Interviewer: Let's start with the two chains. The target is a bacterial protein of the aldo/keto reductase family, and the sequence may be just one domain of it.
Target sequence: MDTALSIGINTFDLADIYGDGQCEVLLGKVLKRRPDLRNQMWIQSKCGIRKDSFTYFDFSKDYILDSVDGILERLQIERLDSLLLHRPDALMEPEEVAAAFDHLEQVGKVRHFGVSNQNPMMMELLKTAVKQHLKVNQLQLSAGLYTEL
The binder is an 88-residue minibinder.
Starting design: SSPPAVFEEILEKIVDLTEALRGASAREILRRSRRFVARVMREHPEVRALATPMKDGSTILNISMLANPADPSVDESNMDPISVLIRP

Here is the predicted structure of the unmutated complex.
Amino acid sequence: MDTALSIGINTFDLADIYGDGQCEVLLGKVLKRRPDLRNQMWIQSKCGIRKDSFTYFDFSKDYILDSVDGILERLQIERLDSLLLHRPDALMEPEEVAAAFDHLEQVGKVRHFGVSNQNPMMMELLKTAVKQHLKVNQLQLSAGLYTEL
Amino acid sequence: SSPPAVFEEILEKIVDLTEALRGASAREILRRSRRFVARVMREHPEVRALATPMKDGSTILNISMLANPADPSVDESNMDPISVLIRP
Repeated sequence: MDTALSIGINTFDLADIYGDGQCEVLLGKVLKRRPDLRNQMWIQSKCGIRKDSFTYFDFSKDYILDSVDGILERLQIERLDSLLLHRPDALMEPEEVAAAFDHLEQVGKVRHFGVSNQNPMMMELLKTAVKQHLKVNQLQLSAGLYTEL
Repeated sequence: SSPPAVFEEILEKIVDLTEALRGASAREILRRSRRFVARVMREHPEVRALATPMKDGSTILNISMLANPADPSVDESNMDPISVLIRP
């Protein structure tokens, strides 16, 4: 019996850069007021985009670990149900990602792992090092969202 | 930047909607989700929202706030998105 098909489990998909972290902060405030909801939600977030003087990608082990700690702190939760790499690129080092994912799983901070966009070459590259089954985000409909505007 | 008070209000309404839809049929989830997104956009002109049915009977809500409401163009630089999958 597949628990992913259980009635009442809804997925909330965010990313750490949305609203410069405010989207996660605000969902965390809602969860703090209504803590019984946590077990009825699948919370998915994303990391790997950095914004300093310009936007760039960082999929180093240390940055992924720091990013997850920030995500958990802003959401006020102890474990993320799914972590996605946010648009990973060819400069990503698969062994750094694998080390981060192994640690996050071992310490119980993240249950599942994946990538935000479909890229078969990037998925094959990650699979050379990453032990976990990798998800692809099924909730991104940005192109269709604004067709009628 | 996005007004945080409006986004928090919308999150509370999303949570209320998901609770009201527990045990609802796929048809009712879609019907109520479509009414929800229309109401949110009517009440908050800076918000863009869509309810999309999935083949498995779930509905995806895509909800974003325009960071600059005077510019209706949409990309990640002008949006604070959240996506919610509602299962029957």
How does it sit?

Designer: The binder's first helix lies against a target helix. Its Phe7 and Leu11 pack on the target's Cys23, Leu26 and Leu27, while Glu8, Glu12, Asp16 and Glu19 form salt bridges with the target's Lys29, Arg33 and Arg34. The binder's third strand pairs with the target strand holding Thr11 and Asp13, through the backbones of Ser83 and Leu85. Leu50, Ile60 and Asn62 reach the target loop around Leu139 to Leu145, and Glu76 meets the target's Arg87. Both the structures and the outcomes here are computed; no experiment stands behind them.

Interviewer: The first swap is Glu12 to Asp, in the first helix. What happens?

Designer: Predicted affinity rises, so Asp12 is carried forward. Glu12 packs on the target's Val30 and forms salt bridges with Arg33 and Arg34. The shorter Asp keeps Val30 and Arg33 but loses Arg34. Elsewhere, the binder's Asp80 loses a hydrogen bond to the backbone of the target's Gly19. These contacts don't explain a gain; they only show that either acid can serve here.

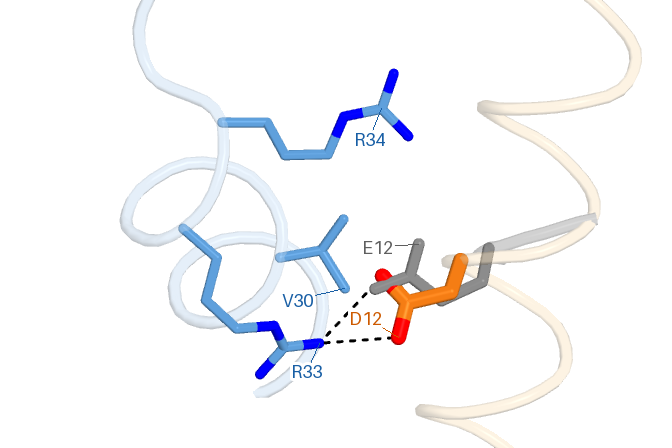
Glu12 to Asp, with the old side chain in gray, the new one in orange and the target's Val30, Arg33 and Arg34 in blue. These views use one predicted model apiece and draw its polar contacts as dashes; the text counts only contacts that most of the models share.

Interviewer: Building on Asp12, the next design makes three swaps: Leu11 to Ser, Asp12 back to Glu, and Ser83 to Tyr. How does it fare?

Designer: Predicted affinity falls sharply, and the Asp12 design stays the best so far. Leu11 had packed on the target's Leu26 and Leu27, and Ser83 had paired backbone to backbone with Asp13 while touching Leu139. With the swaps, the model settles on no reliable placement for any of the three residues. A likely contributor is Ser11, which is too small and polar to replace Leu against two leucines, but the swaps came together and can't be separated.

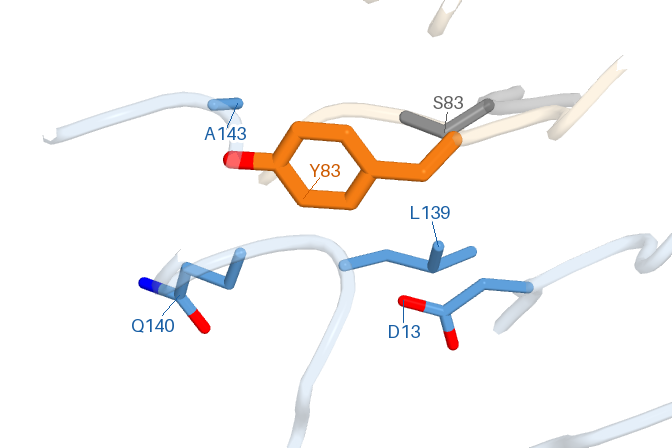
Ser83 to Tyr on the binder's third strand, near the target's Asp13, Leu139, Gln140 and Ala143.

Interviewer: Now Leu11 to Met, Asn62 to Asp and Asp80 to Pro, again on the Asp12 design.

Designer: This one also drops a long way in predicted affinity and is set aside. Met11 still packs on the target's Leu27 but no longer on Leu26. Asp62, like Asn62 before it, has only marginal contact with the target loop. Asp80 had rested on the target's Tyr18, whereas Pro80 merely grazes Cys23. The loss of packing at 11 and 80 may contribute, though it seems small for so large a fall.

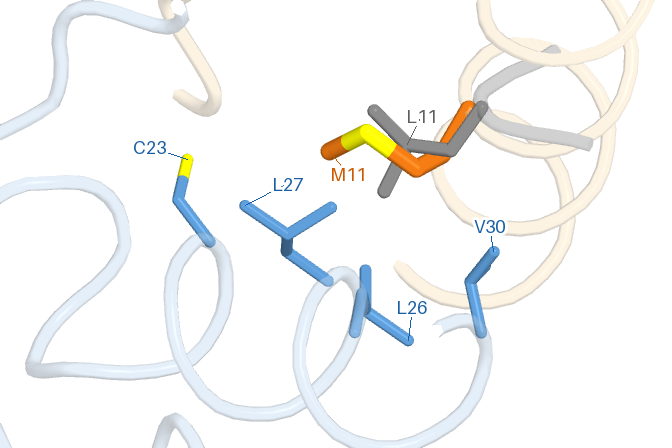
Leu11 to Met in the first helix, facing the target's Cys23, Leu26, Leu27 and Val30.

Interviewer: Leu11 to Met comes up again, this time with Asn78 to Gln and Ile82 to Phe. Same starting point?

Designer: Same starting point, and predicted affinity falls, though less steeply. The Asp12 design remains the best so far. Met11 again keeps the target's Leu27 and loses Leu26. Ile82 had packed on the target's Leu14; the bulkier Phe82 only skims Asp13, Tyr18 and Cys23. Residue 78 goes from slight contact with Gly19 to none. The whole binder also shifts, perhaps because Phe is too large for Ile's place, so no single swap can take the blame.

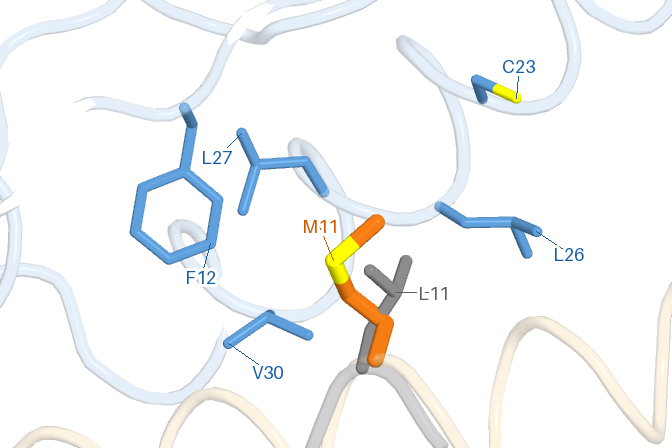
Leu11 to Met, drawn with the target's Phe12, Cys23, Leu26, Leu27 and Val30.

Interviewer: The next three swaps are Asp12 to Glu, Asp80 to Leu and Ser83 to Pro. What do they do together?

Designer: Together they raise predicted affinity, and all three are carried forward. Glu12 regains its salt bridge with the target's Arg34 and keeps the one with Arg33. Leu80 leaves Tyr18 and packs on Cys23, a greasier partner that probably suits it better than it would Asp. Pro83 keeps the backbone pairing with Asp13. Around them, Pro4 now packs on the target's Leu26, Asp75 forms a salt bridge with Lys51, and Glu76 pairs through its backbone with Gly19. Which swap matters most is not clear from this design.

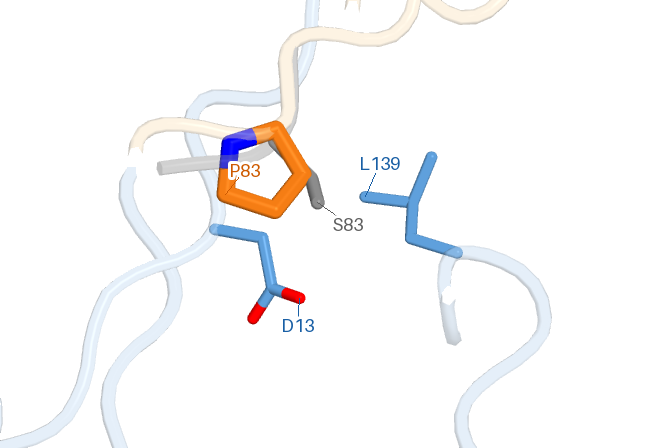
Ser83 to Pro on the binder's third strand, beside the target's Asp13 and Leu139.

Interviewer: From that new best, the swaps are Leu11 to Gln, Leu50 to Ile and Glu76 to Ala. Where does that lead?

Designer: To a fall in predicted affinity, so none is kept. Glu76 had formed a salt bridge with the target's Arg87, a hydrogen bond to His86 and packing on Tyr18. Ala76 keeps only the backbone pairing with Gly19 and packs on Ile17 instead. Gln11 loses Leu26, while Ile50 still packs on Leu145. Losing the negative charge opposite Arg87 is a plausible cause, but Gln11 changes at the same time.

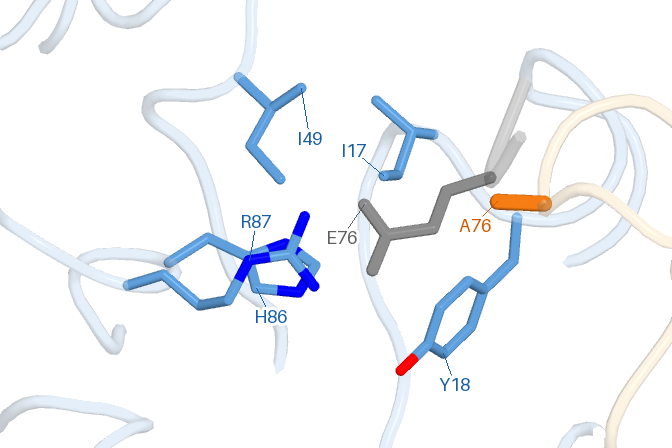
Glu76 to Ala in the loop before the third strand, near the target's Ile17, Tyr18, Ile49, His86 and Arg87.

Interviewer: Next is a single swap, Ile86 to Arg, near the end of the third strand.

Designer: Predicted affinity falls sharply, and Ile86 stays. This is a surprise from the contacts alone, since Ile86 scarcely reaches the target's Asn10. Arg86 has no placement the model trusts. The contacts don't explain so large a loss; one guess is that this greasy residue matters more to the binder's own fold than to the target.

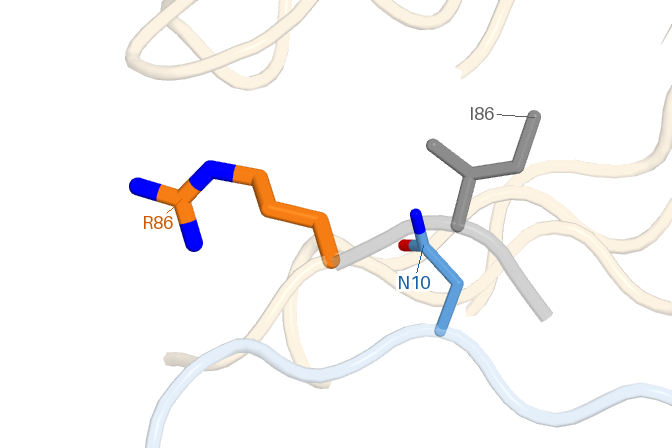
Ile86 to Arg, laid onto the earlier design's pose, with the target's Asn10.

Interviewer: What about Glu43 to Arg, Asp71 to Thr, and Pro83 back to Ser?

Designer: Predicted affinity hardly moves, so the best design so far stands. Residues 43 and 71 have no steady contact with the target before or after. Ser83 keeps the backbone pairing with the target's Asp13 and gives up only Pro83's packing on that residue. The shared pairing probably counts for more here than the choice between these two small side chains.

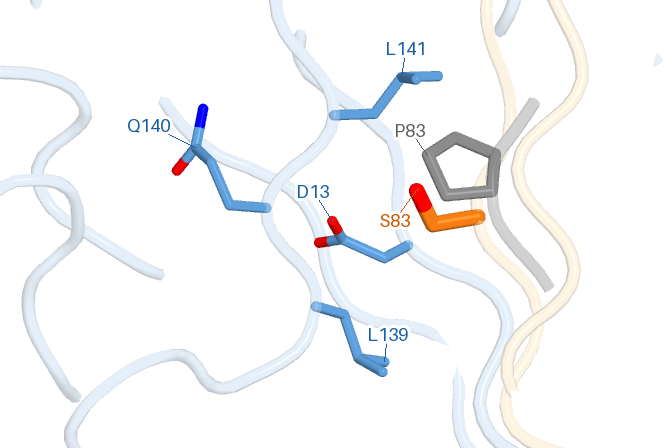
Pro83 to Ser, near the target's Asp13, Leu139, Gln140 and Leu141.

Interviewer: Then Ala49 to Phe, Asp75 to Leu and Arg87 to Thr, on the same best design.

Designer: A steep fall in predicted affinity, and nothing is kept. Leu75 can't form the salt bridge Asp75 had with the target's Lys51. Phe49 loses even Ala49's faint touch on Leu145. Thr87 actually gains side-chain hydrogen bonds to the backbones of the target's Gly8 and Ile9, and keeps its own backbone bond to Asn10. But the binder shifts, and Glu19 and Glu76 lose contacts too. Removing the acid opposite Lys51 may be part of it; the swaps aren't separable.

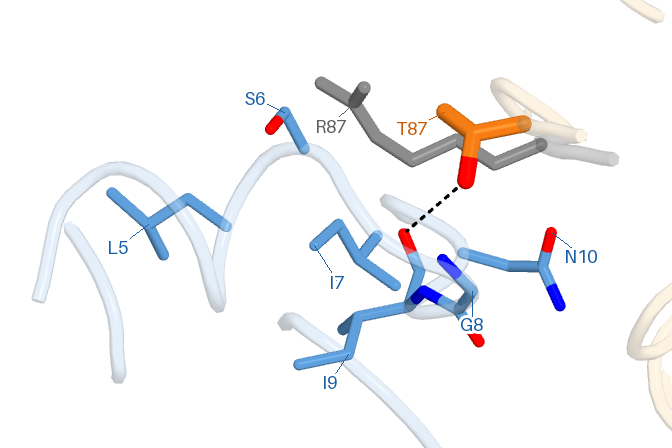
Arg87 to Thr near the binder's end, with the target's Leu5, Ser6, Ile7, Gly8, Ile9 and Asn10.

Interviewer: Glu8 to Asp, Met41 to Gln and Leu50 to His come next. Does the shorter acid work at 8?

Designer: Not in this company: predicted affinity falls, and Glu8 stays. Glu8 forms salt bridges with the target's Lys29 and Arg33, but Asp8 keeps only Arg33, plausibly because it is shorter. His50 loses Leu50's packing on the target's Leu145, and residue 41 touches nothing steadily in either form. Pro4 and Ile82 also lose their packing on Leu26 and Leu14, so the blame is shared.

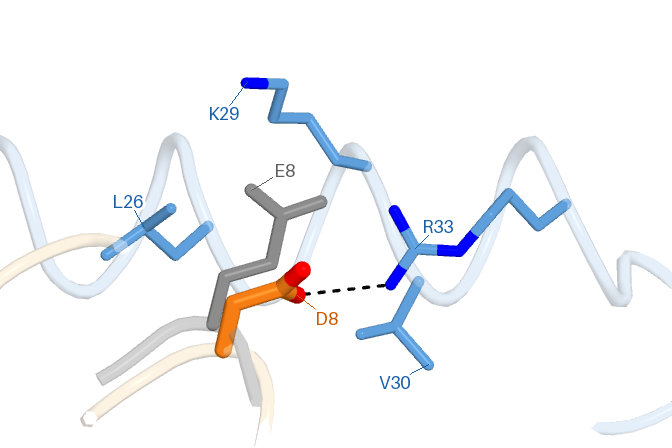
Glu8 to Asp in the first helix, facing the target's Leu26, Lys29, Val30 and Arg33.

Interviewer: Leu85 to Arg, on its own, puts a charge on the third strand. The result?

Designer: No real change in predicted affinity, so Leu85 stays by default. Both residues pair backbone to backbone with the target's Thr11, and both pack on Leu139. The long carbon chain of Arg can plausibly cover a leucine much as Leu does.

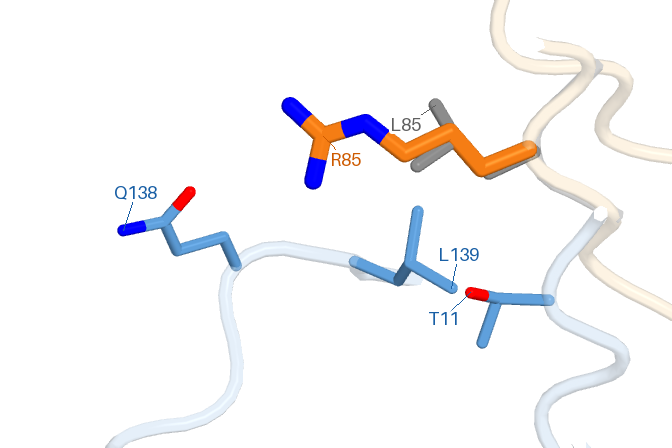
Leu85 to Arg on the third strand, with the target's Thr11, Gln138 and Leu139.

Interviewer: The next design combines Glu8 to Tyr, the binder's own Arg34 to Leu, and Pro81 to Arg.

Designer: It comes out level with the best design so far in predicted affinity, and is not carried forward. Tyr8 gives up the salt bridges to the target's Lys29 and Arg33, but it packs on Leu26, Lys29 and Val30 and hydrogen-bonds to Arg33. That mix of aromatic surface and a polar group may make up for the lost charge. Arg81 still packs on the target's Tyr18, as Pro81 did, and the binder's residue 34 makes no steady contact either way.

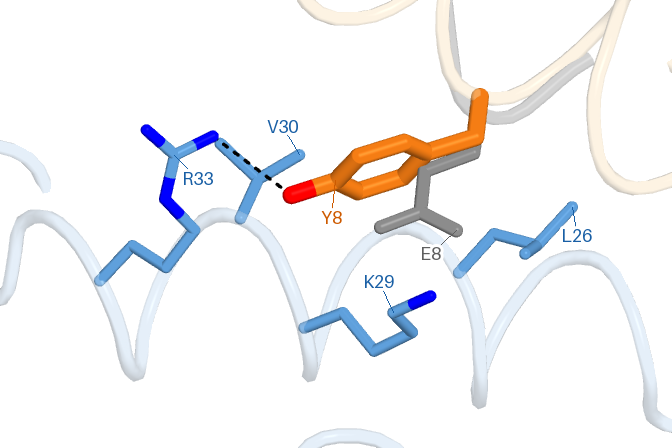
Glu8 to Tyr, with the target's Leu26, Lys29, Val30 and Arg33.

Interviewer: Now Asp75 to Tyr, Glu76 to Pro and Val84 to Ala.

Designer: Predicted affinity falls a long way, and all three are dropped. Asp75 and Glu76 had held the target's Lys51 and Arg87 through salt bridges, and Val84 had packed on Phe12. None of the replacements gets a dependable placement. Losing two acids opposite two basic residues is a reasonable suspect, with the smaller Ala84 a possible accomplice.

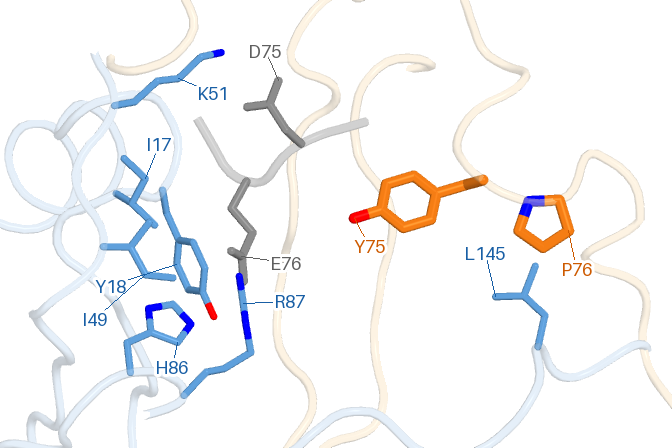
Asp75 to Tyr and Glu76 to Pro, laid onto the earlier design's pose, near the target's Ile17, Tyr18, Ile49, Lys51, His86, Arg87 and Leu145.

Interviewer: At the start of the helix, Pro4 to Glu, Phe7 to Arg and Leu11 to Met go in together.

Designer: Predicted affinity falls, and the best design so far is unchanged. Glu4 trades packing on the target's Leu26 for a salt bridge with Lys29. Arg7 keeps Leu26 but loses Cys23, and this time Met11 holds both Leu26 and Leu27. Meanwhile Glu8 loses its salt bridge with Arg33, and Ile14 its packing on Phe12. Putting a charged residue in Phe7's greasy spot probably costs something, though the trio can't be untangled.

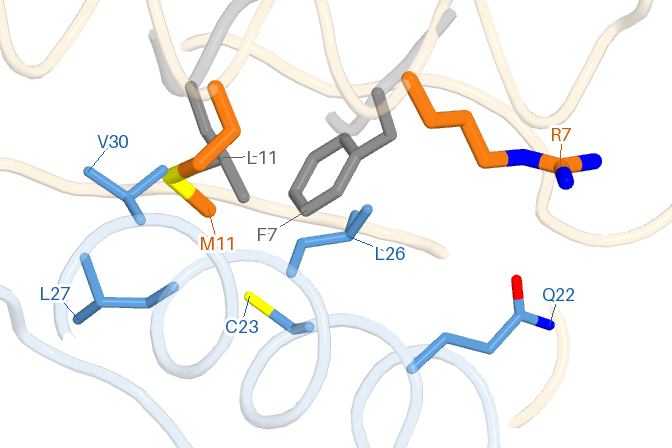
Phe7 to Arg and Leu11 to Met, with the target's Gln22, Cys23, Leu26, Leu27 and Val30.

Interviewer: Leu85 to Arg returns, joined by Thr18 to Gln and Pro81 to Met. What now?

Designer: Predicted affinity stays about where it is, so there's no new best. Gln18 hydrogen-bonds to the target's Asn10 and Gln40 and packs on Phe12, where Thr18 only packed on Asn10. Met81 keeps Tyr18 and adds Tyr146. Arg85 keeps its backbone pairing but loses Leu139 this time. Phe7 and Ile14 also lose packing on Cys23 and Phe12, which may offset the new contacts.

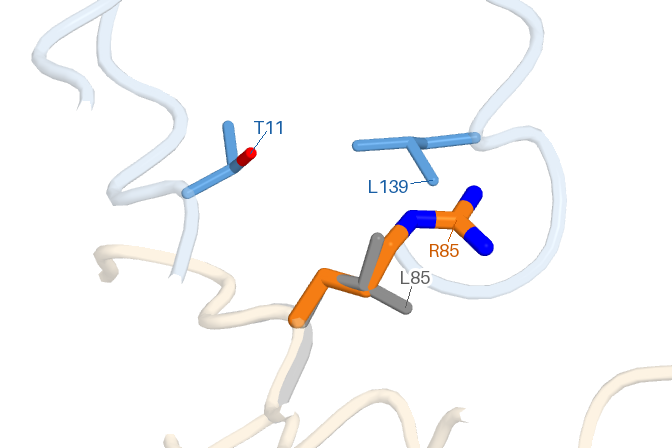
Leu85 to Arg, drawn with the target's Thr11 and Leu139.

Interviewer: And Leu50 to Tyr, Val84 to Met and Pro88 to Tyr?

Designer: Predicted affinity falls sharply; the swaps are not kept. Tyr50 moves from the target's Leu145 to Ala143. Met84 loses Val84's packing on Phe12 and only brushes Gly8, while Tyr88 picks up Thr3. The binder shifts, and the first helix loses Glu12's salt bridge with Arg34 and Leu11's packing on Leu26. Larger side chains at the edges may have forced that shift, but which one is unclear.

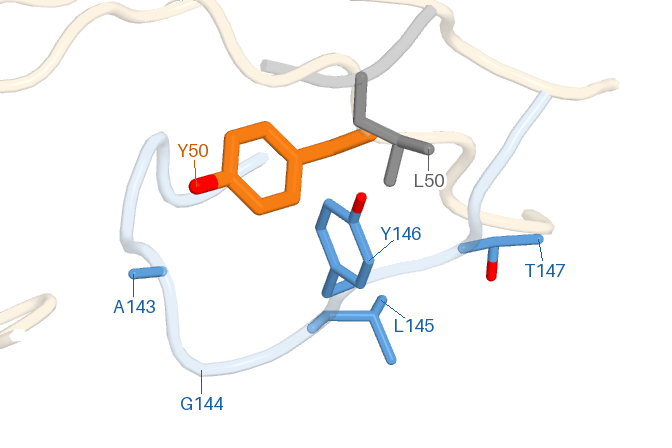
Leu50 to Tyr on the first strand, near the target's Ala143, Gly144, Leu145, Tyr146 and Thr147.

Interviewer: Leu85 to Arg appears once more, with Ile14 to Ala and Arg22 to His.

Designer: Here predicted affinity drops steeply, and the best design so far holds. Ala14 no longer reaches the target's Phe12, where Ile14 had packed, and His22 loses a faint touch on Gln40. Arg85 keeps its backbone pairing with Thr11 but not Leu139. Since Arg85 alone makes no real difference, the trouble more likely lies with the other two, perhaps with the small Ala14.

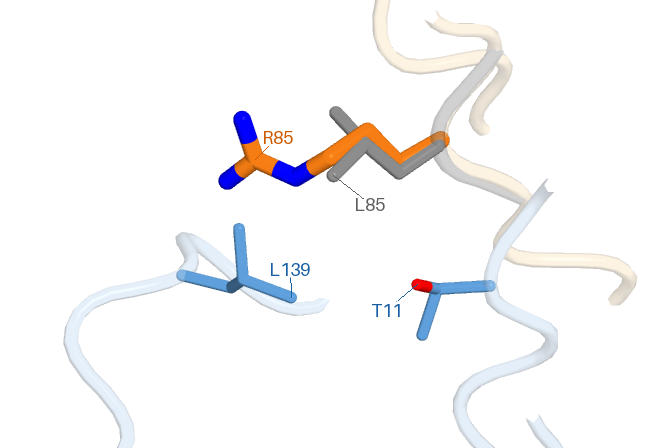
Leu85 to Arg in this combination, beside the target's Thr11 and Leu139.

Interviewer: Leu50 to Glu is tested alone. Does position 50 need its leucine?

Designer: Apparently not: predicted affinity is about the same, and Leu50 stays in the best design so far. Glu50 gives up the packing on the target's Leu145 and makes no steady contact in its place. That contact, at the edge of the interface, probably contributes little.

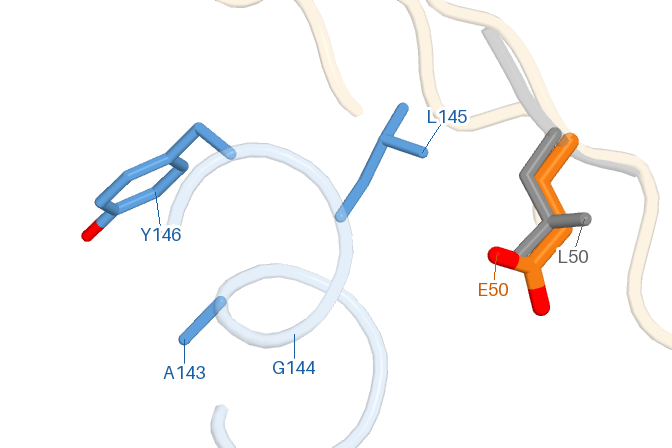
Leu50 to Glu on the first strand, near the target's Ala143, Gly144, Leu145 and Tyr146.

Interviewer: So which design ends up on top?

Designer: The one that brought in Glu12, Leu80 and Pro83 together. Position 12 is back to its original Glu, so only Leu80 and Pro83 differ from the start. Its predicted affinity is far above the starting design's.
Final design: SSPPAVFEEILEKIVDLTEALRGASAREILRRSRRFVARVMREHPEVRALATPMKDGSTILNISMLANPADPSVDESNMLPIPVLIRP

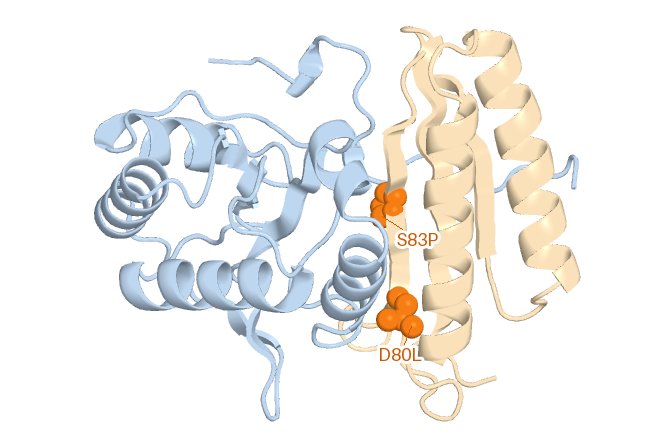
The whole final complex, with the target in pale blue, the binder in pale orange, and the side chains that differ from the start, Leu80 and Pro83, as orange spheres.

Interviewer: What does this target want from a binder?

Designer: The predictions favor a helix that is greasy on one side and acidic along its edge. Phe7 and Leu11 cover the target's Cys23, Leu26 and Leu27. Every design that replaces Leu11, with Met, Gln or Ser, does worse, though always alongside other swaps. Ile14 on Phe12 looks worth keeping, on similarly shared evidence. At 12, either acid can face the target's Arg33. At 8, Glu works and Tyr seems tolerated, while Asp appears only in a design that falls.

In the loop, the predictions favor acids: Asp75 for the target's Lys51 and Glu76 for Arg87. Every design that removes either one loses predicted affinity, again in company.

On the third strand, backbone pairing with the target's Thr11 and Asp13 persists through several side-chain changes. Pro or Ser serves at 83, and Arg is tolerated at 85. Val84 and Ile82 look better left as modest greasy residues, since designs with Ala or Met at 84, or Phe at 82, all fall. Leu80 arrives with a gain, but its own share is unproven.

Interviewer: And what should a designer avoid?

Designer: The clearest warning is Arg at 86, which sharply lowers predicted affinity by itself even though Ile86 hardly touches the target. The predictions also disfavor stripping the acids that face the target's basic residues, and they give little support to bulky swaps that come with a shifted pose. There is more freedom at 50, where Glu alone changes little, and apparently at 81, where Arg and Met both appear in designs that hold level.